The target is a DUF4145 domain-containing protein from Archaea.

Target sequence: MISEREKVQIFLMEIQDIDDQINKQEHMRALRGMRALIEGLCKEICRINGFKIPENPKIPNLSGTLISNKIIDGHMKSWFDAFYSIANEAAHNVDSGNIIDPRPEMRNGVFNTTIEIGNLLILQLITKI

Starting antibody Fv, numbered sequentially along each chain: VH: QVQLQQSGAEVKKPGSSVKVSCKASGGTSKTYIVSWVRQAPGQGLEWMGGILPVVEFANYAQKFQGRVTITADESTSTAYMELSSLRSEDTAVYYCAQQALLLGSLDYWGKGTLVTVSS VL: SYVLTQPPSASGTPGQRVAISCSGSNSNIGFYIVHWYQQLPGAAPKLLIYSNNQRPSGVPDRFSGSNSGTSASLAISRLQSEDEADYYCAAFLGLKYQSVFGGGTKVTVL

All structures and effects described here are computed predictions, and none has been confirmed by experiment.

## Heavy-chain V55W

Heavy-chain V55W, in CDR-H2, gives a poorer predicted binder than the starting sequence. The valine packs against target R5 and V8 and makes a backbone hydrogen bond to target Q9. Tryptophan may be too bulky for this spot, though the mutant has no reliable pose to confirm that.

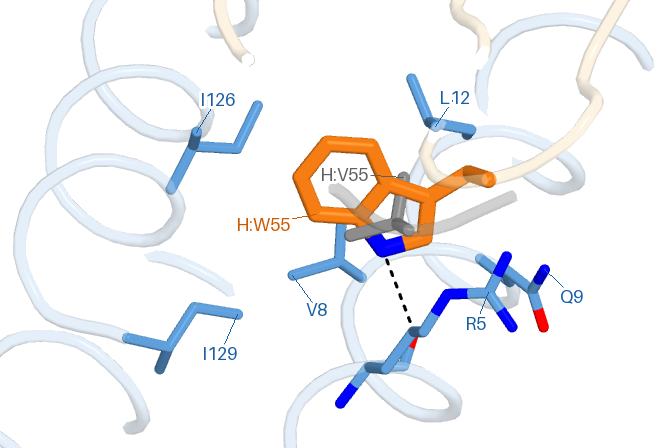
Heavy-chain V55W, with the old side chain in gray, the new one in orange, and target residues including R5, V8 and Q9 in blue. These views use one predicted model apiece and draw its polar contacts as dashes; the text follows the consensus of the predictions, so the two can differ.

## Heavy-chain F57T / light-chain Y97N

The double mutant heavy-chain F57T / light-chain Y97N is expected to reduce affinity. In the parent sequence, heavy-chain F57 rests on target L12 and Q16, while light-chain Y97 contacts target L12, I15 and N119 and hydrogen-bonds to N119. The mutant cannot be placed with confidence. Stripping both aromatic rings from around target L12 is a plausible cause, but their separate roles are unresolved.

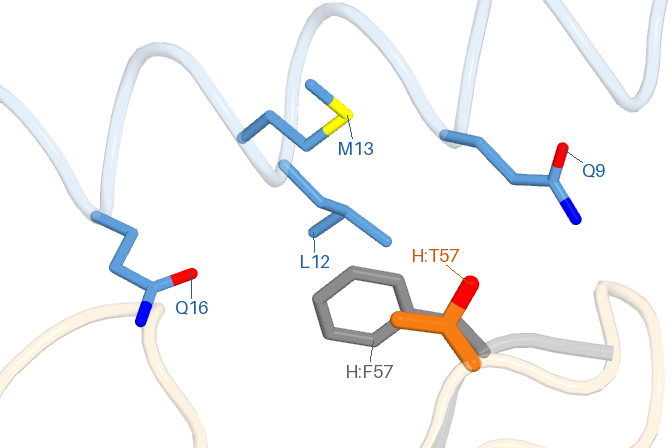
Heavy-chain F57T beside target Q9, L12, M13 and Q16.

## Heavy-chain V55S

With heavy-chain V55S, the antibody is a poorer predicted binder, and its position on the target becomes uncertain. Serine is small and polar, so it probably cannot replace the valine's packing against target R5 and V8. Taken with the tryptophan result, this suggests that both size and nonpolar character matter here.

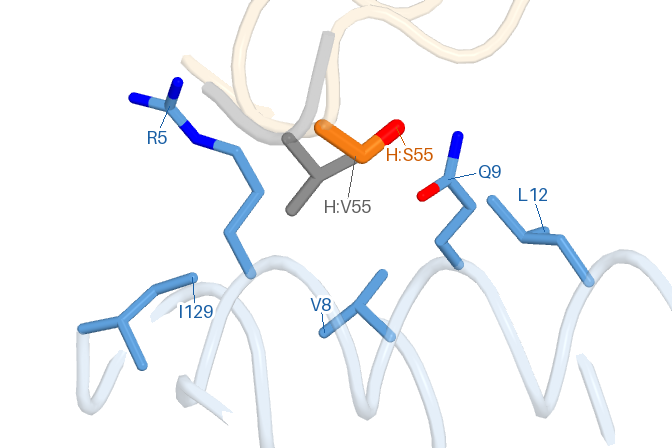
Heavy-chain V55S near target R5, V8, Q9 and L12.

## Heavy-chain V55F/E56Q

Heavy-chain V55F/E56Q is expected to reduce affinity. Heavy-chain E56 only grazes target Q9, whereas its neighbor V55 sits against target R5 and V8. No dependable structure emerges for the mutant. Crowding by the phenylalanine would fit the tryptophan result, but losing the glutamate's charge could also contribute.

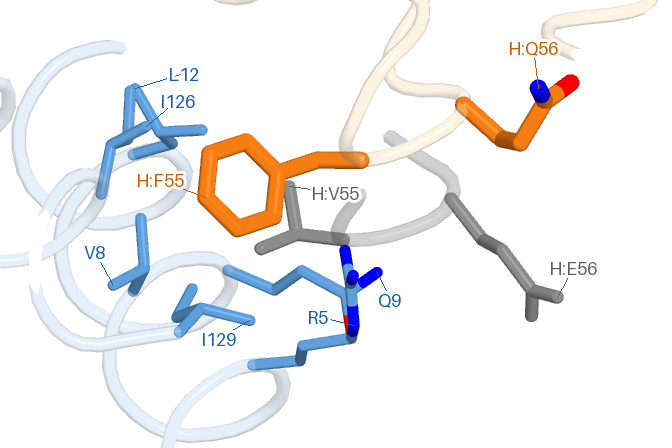
Heavy-chain V55F/E56Q with target R5, V8, Q9 and nearby residues.

## Heavy-chain F57M / light-chain K96E

Combining heavy-chain F57M / light-chain K96E yields a poorer predicted binder. The original phenylalanine packs against target L12 and Q16, and the lysine forms a salt bridge with target D19. Glutamate would likely repel that aspartate, and methionine lacks the ring's flat surface. Either could be responsible, and the modelled complex is too uncertain to say which.

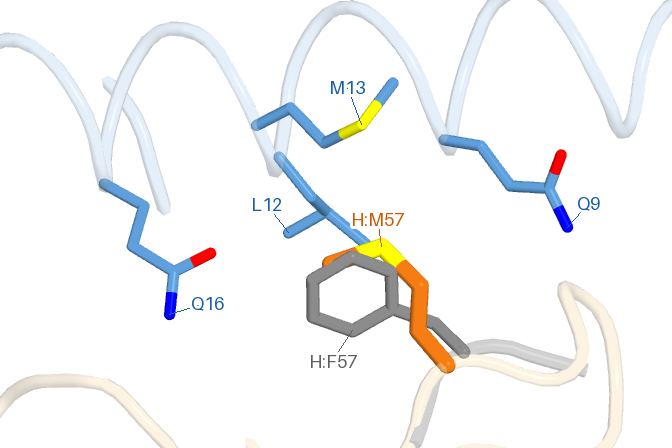
Heavy-chain F57M alongside target Q9, L12, M13 and Q16.

## Light-chain G94A

Reduced affinity is expected from light-chain G94A, in CDR-L3. The glycine only brushes target N119, and the mutant has no trustworthy pose, so contacts do not explain the result. The loop may need a backbone shape that glycine adopts easily, or it may lack room for even a methyl group.

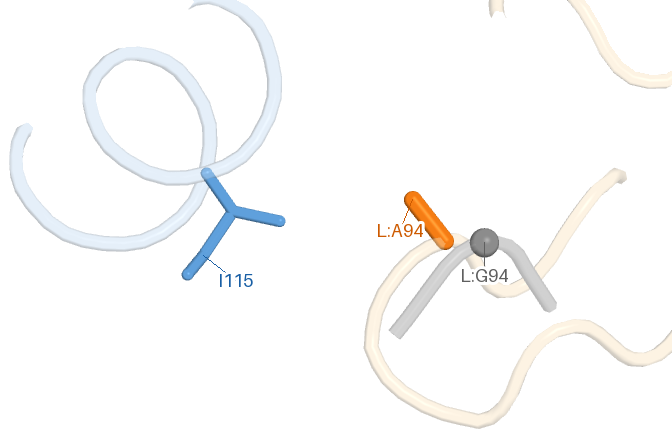
Light-chain G94A next to target I115.

## Heavy-chain L102F

Heavy-chain L102F, in CDR-H3, leaves predicted affinity about unchanged. Leucine lies against target N119, L120 and L123, and phenylalanine keeps N119 and L123 but loses L120. The larger ring seems to be tolerated without adding anything, and the parent sequence keeps its leucine.

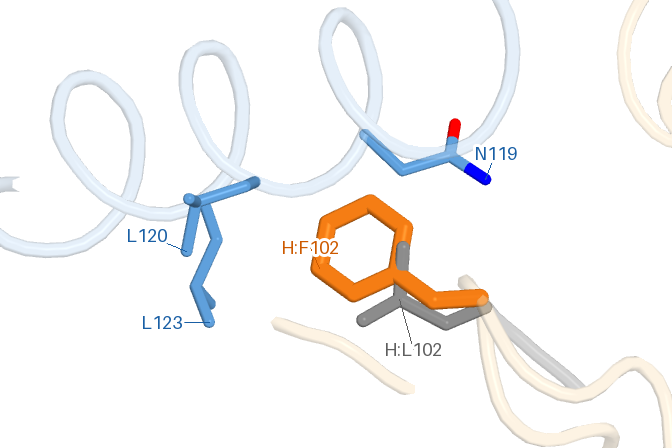
Heavy-chain L102F with target N119, L120 and L123.

## Heavy-chain P53I

The heavy-chain P53I mutant is neither a better nor a poorer predicted binder. This CDR-H2 proline makes only glancing contact with target R5, and isoleucine finds no consistent partner, which suggests a peripheral position. Nearby, heavy-chain F57 picks up target M13 with no net benefit. The starting sequence remains the parent.

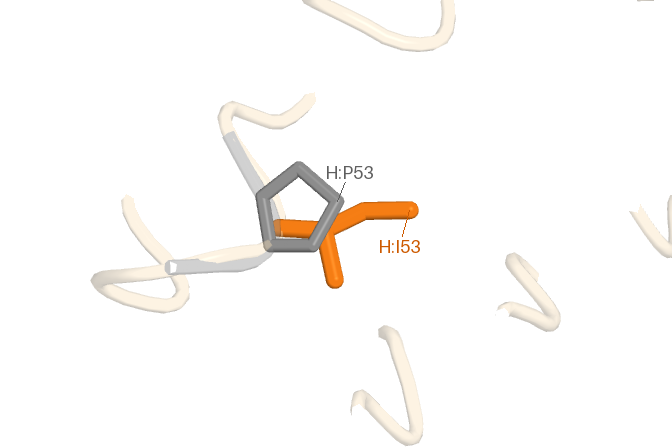
Heavy-chain P53I, with no target residue close enough to be drawn.

## Light-chain L95I

Light-chain L95I makes a far better predicted binder and becomes the new parent sequence. Leucine at this CDR-L3 position packs against target D19 and I115. Isoleucine, the same size but branched closer to the backbone, keeps both and also reaches the nonpolar target I15.

The effects spread across the interface. Light-chain G94 gains a backbone hydrogen bond to target N119, while light-chain Y97 loses its own hydrogen bond to that residue and its packing against target L12. Heavy-chain F57 gains target M13, and heavy-chain E56 replaces heavy-chain E74 in the salt bridge with target R5. The benefit may therefore come from a resettling of the whole antibody as well as from the local fit.

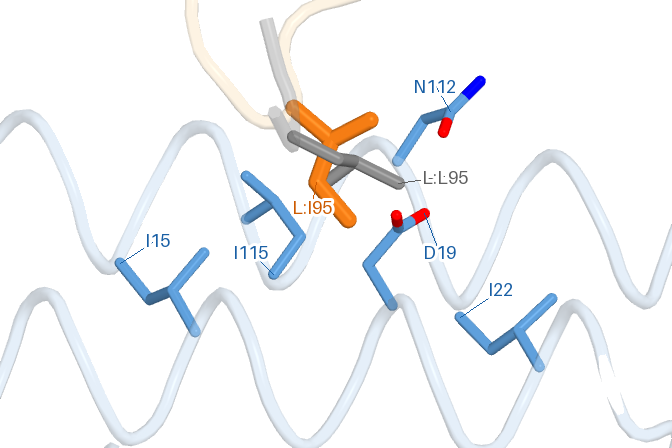
Light-chain L95I among target I15, D19, I22, N112 and I115.

## Heavy-chain V55L

On the new parent sequence, heavy-chain V55L is expected to reduce affinity sharply. Valine still supplies the packing against target R5 and V8 and the backbone hydrogen bond to target Q9, whereas the leucine mutant cannot be positioned reliably. Since leucine is also nonpolar, the site appears to favor valine's compact shape in particular.

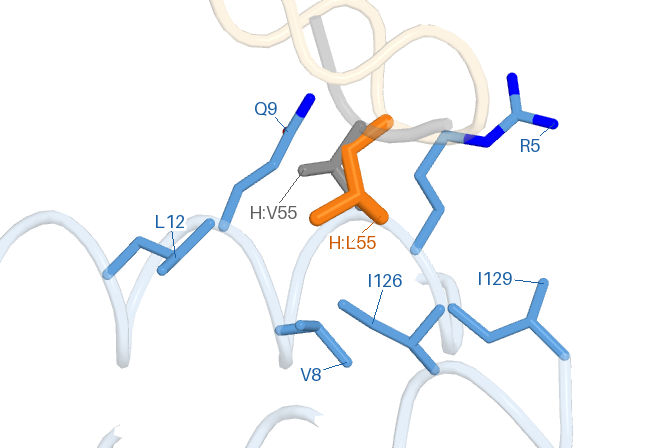
Heavy-chain V55L near target R5, V8, Q9 and L12.

## Heavy-chain V55L / light-chain G94L

Heavy-chain V55L / light-chain G94L is a far poorer predicted binder. It alters two residues that make backbone hydrogen bonds, the valine to target Q9 and the glycine to target N119, and no convincing pose results. Heavy-chain V55L carries a large penalty alone, so this mutant says little about the light-chain substitution.

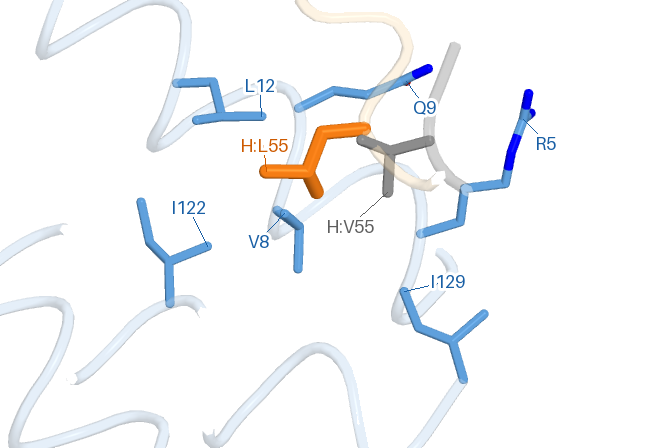
Heavy-chain V55L, with the mutant laid onto the parent's pose, near target R5, V8, Q9 and I122.

## Light-chain I95S/Y97F

Light-chain I95S/Y97F is expected to enhance affinity, and both substitutions enter the parent sequence. The isoleucine packs against target I15, D19 and I115, while serine concentrates on D19, touching it and adding a hydrogen bond. A hydroxyl is a natural partner for that carboxylate. At light-chain position 97, tyrosine now hardly reaches target L12, whereas the more hydrophobic phenylalanine packs against it.

Elsewhere, heavy-chain V54 loses target I129 and heavy-chain L102 loses target L123. The new contacts apparently outweigh those losses, but neither substitution is tested alone, so the credit belongs to the pair.

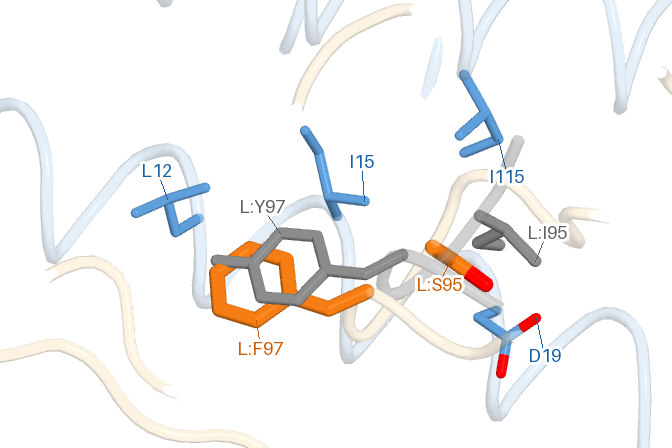
Light-chain I95S/Y97F with target L12, I15, D19 and I115.

## Heavy-chain L102V

Heavy-chain L102V produces a better predicted binder and is carried forward. In the parent sequence, this leucine now packs only against target L120. Valine, although smaller, contacts target N119, L120 and L123. In exchange, heavy-chain K30 stops packing against target I126, as does light-chain K96 against target D19.

A short, branched side chain may let CDR-H3 sit more snugly on this helix. That would fit the earlier finding that phenylalanine's extra bulk brings no gain.

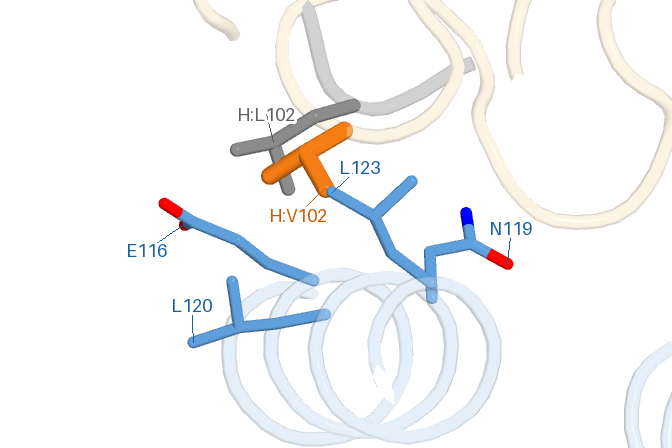
Heavy-chain L102V beside target E116, N119, L120 and L123.

## Light-chain G94L

By itself, light-chain G94L is expected to reduce affinity greatly. The glycine makes a backbone hydrogen bond to target N119, and the leucine mutant has no well-defined placement. Alanine is also unfavorable here, so a side chain probably either crowds the site or distorts the loop.

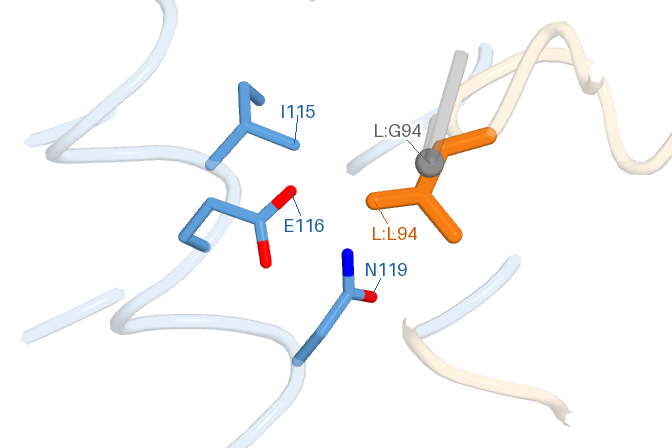
Light-chain G94L near target I115, E116 and N119.

## Heavy-chain V55L / light-chain I33L

The pair heavy-chain V55L / light-chain I33L gives a much poorer predicted binder. Heavy-chain L55 keeps the valine's contacts with target R5, V8 and Q9 and adds target I126, but heavy-chain V54 loses that same residue. In CDR-L1, light-chain I33 only skims target E116, and its replacement has no stable contact.

Farther away, light-chain S95 loses packing against target I115, and light-chain K96 loses its salt bridge with target D19. The longer heavy-chain side chain may nudge the antibody out of place, although a contribution from light-chain I33L cannot be excluded.

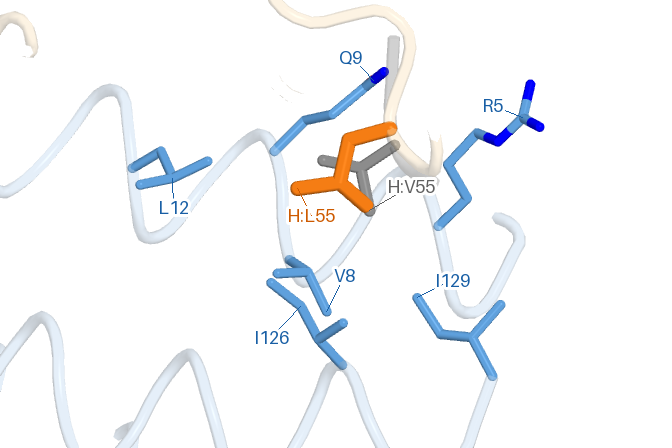
Heavy-chain V55L with target R5, V8, Q9 and I126.

## Heavy-chain V55L on the current parent

Made alone on the current parent sequence, heavy-chain V55L is expected to reduce affinity substantially. Locally little looks amiss: leucine retains the packing against target R5 and V8 and the backbone hydrogen bond to target Q9, and it now packs against Q9 too.

The losses lie elsewhere. Heavy-chain V54 lets go of target I126, heavy-chain L101 of target N119, and light-chain F31 of target E105. It seems that making room for one slightly longer side chain can cost contacts in both chains.

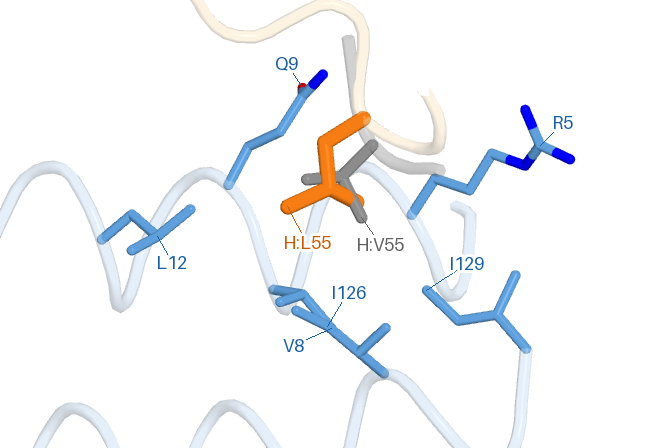
Heavy-chain V55L among target R5, V8, Q9, L12, I126 and I129.

## Heavy-chain F57I

Heavy-chain F57I is a poorer predicted binder, so the parent sequence stands. Phenylalanine spans target Q9, L12, M13 and Q16, while isoleucine reaches only Q9 and L12. Heavy-chain K30 and V55 gain packing against target I126 and Q9, respectively, but heavy-chain L52 loses target I126 and heavy-chain L101 loses target N119 and L123. The broad ring likely covers this helix better than a smaller side chain can, consistent with the double mutants carrying threonine or methionine here.

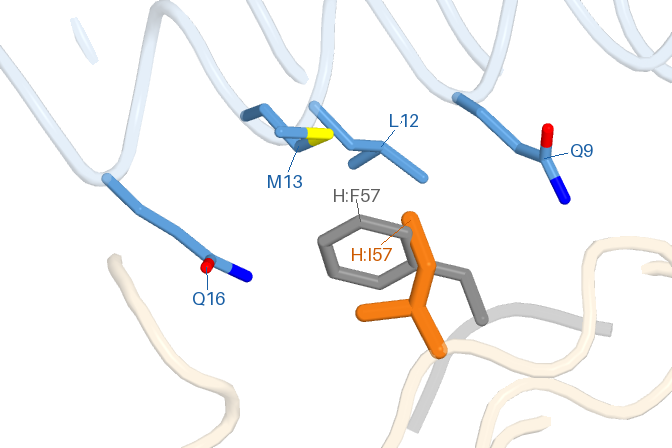
Heavy-chain F57I against target Q9, L12, M13 and Q16.

## The final design and what the target wants

The best design carries heavy-chain L102V and light-chain L95S/Y97F, with the serine reached by way of isoleucine. It is a far better predicted binder than the starting antibody, and its interface is modelled with confidence.

Final sequence: VH: QVQLQQSGAEVKKPGSSVKVSCKASGGTSKTYIVSWVRQAPGQGLEWMGGILPVVEFANYAQKFQGRVTITADESTSTAYMELSSLRSEDTAVYYCAQQALVLGSLDYWGKGTLVTVSS VL: SYVLTQPPSASGTPGQRVAISCSGSNSNIGFYIVHWYQQLPGAAPKLLIYSNNQRPSGVPDRFSGSNSGTSASLAISRLQSEDEADYYCAAFLGSKFQSVFGGGTKVTVL

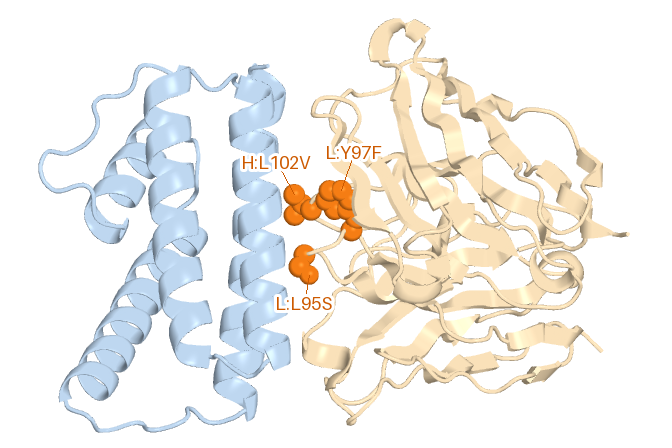
The whole final complex, with the target in pale blue, the antibody in pale orange and the side chains that differ from the start as orange spheres.

Along the target helix running from R5 to D20, the predictions favor a compact valine at heavy-chain 55, against target R5 and V8, and a phenylalanine at heavy-chain 57, across target Q9, L12, M13 and Q16. Heavy-chain V54 and V55 add backbone hydrogen bonds to target R5 and Q9. Heavy-chain N59 hydrogen-bonds to target Q16 and heavy-chain E74 pairs with target R5, though neither is probed by substitution.

In CDR-L3, the predictions favor light-chain S95 and F97 together, offering a hydroxyl to target D19 and a nonpolar ring to target L12. With tyrosine still at light-chain 97, isoleucine is strongly preferred to leucine at 95, so that position accepts more than one chemistry. Light-chain K96 supplies a positive charge for target D19 and D20, and light-chain G94 makes a backbone hydrogen bond to target N119.

On the target patch formed by N119, L120 and L123, the favored residue is a small, branched valine at heavy-chain 102, supported by heavy-chain L101 and T31. Light-chain F31 extends the interface toward target E105, N108 and N112, while heavy-chain K30, L52 and V54 cover the target's C-terminal end.

The predictions disfavor replacing heavy-chain V55 with anything tried, even leucine, adding a side chain at light-chain 94, and giving up the ring at heavy-chain 57. Reversing the charge at light-chain 96 and removing the ring at light-chain 97 also look unfavorable, although that evidence comes only from double mutants.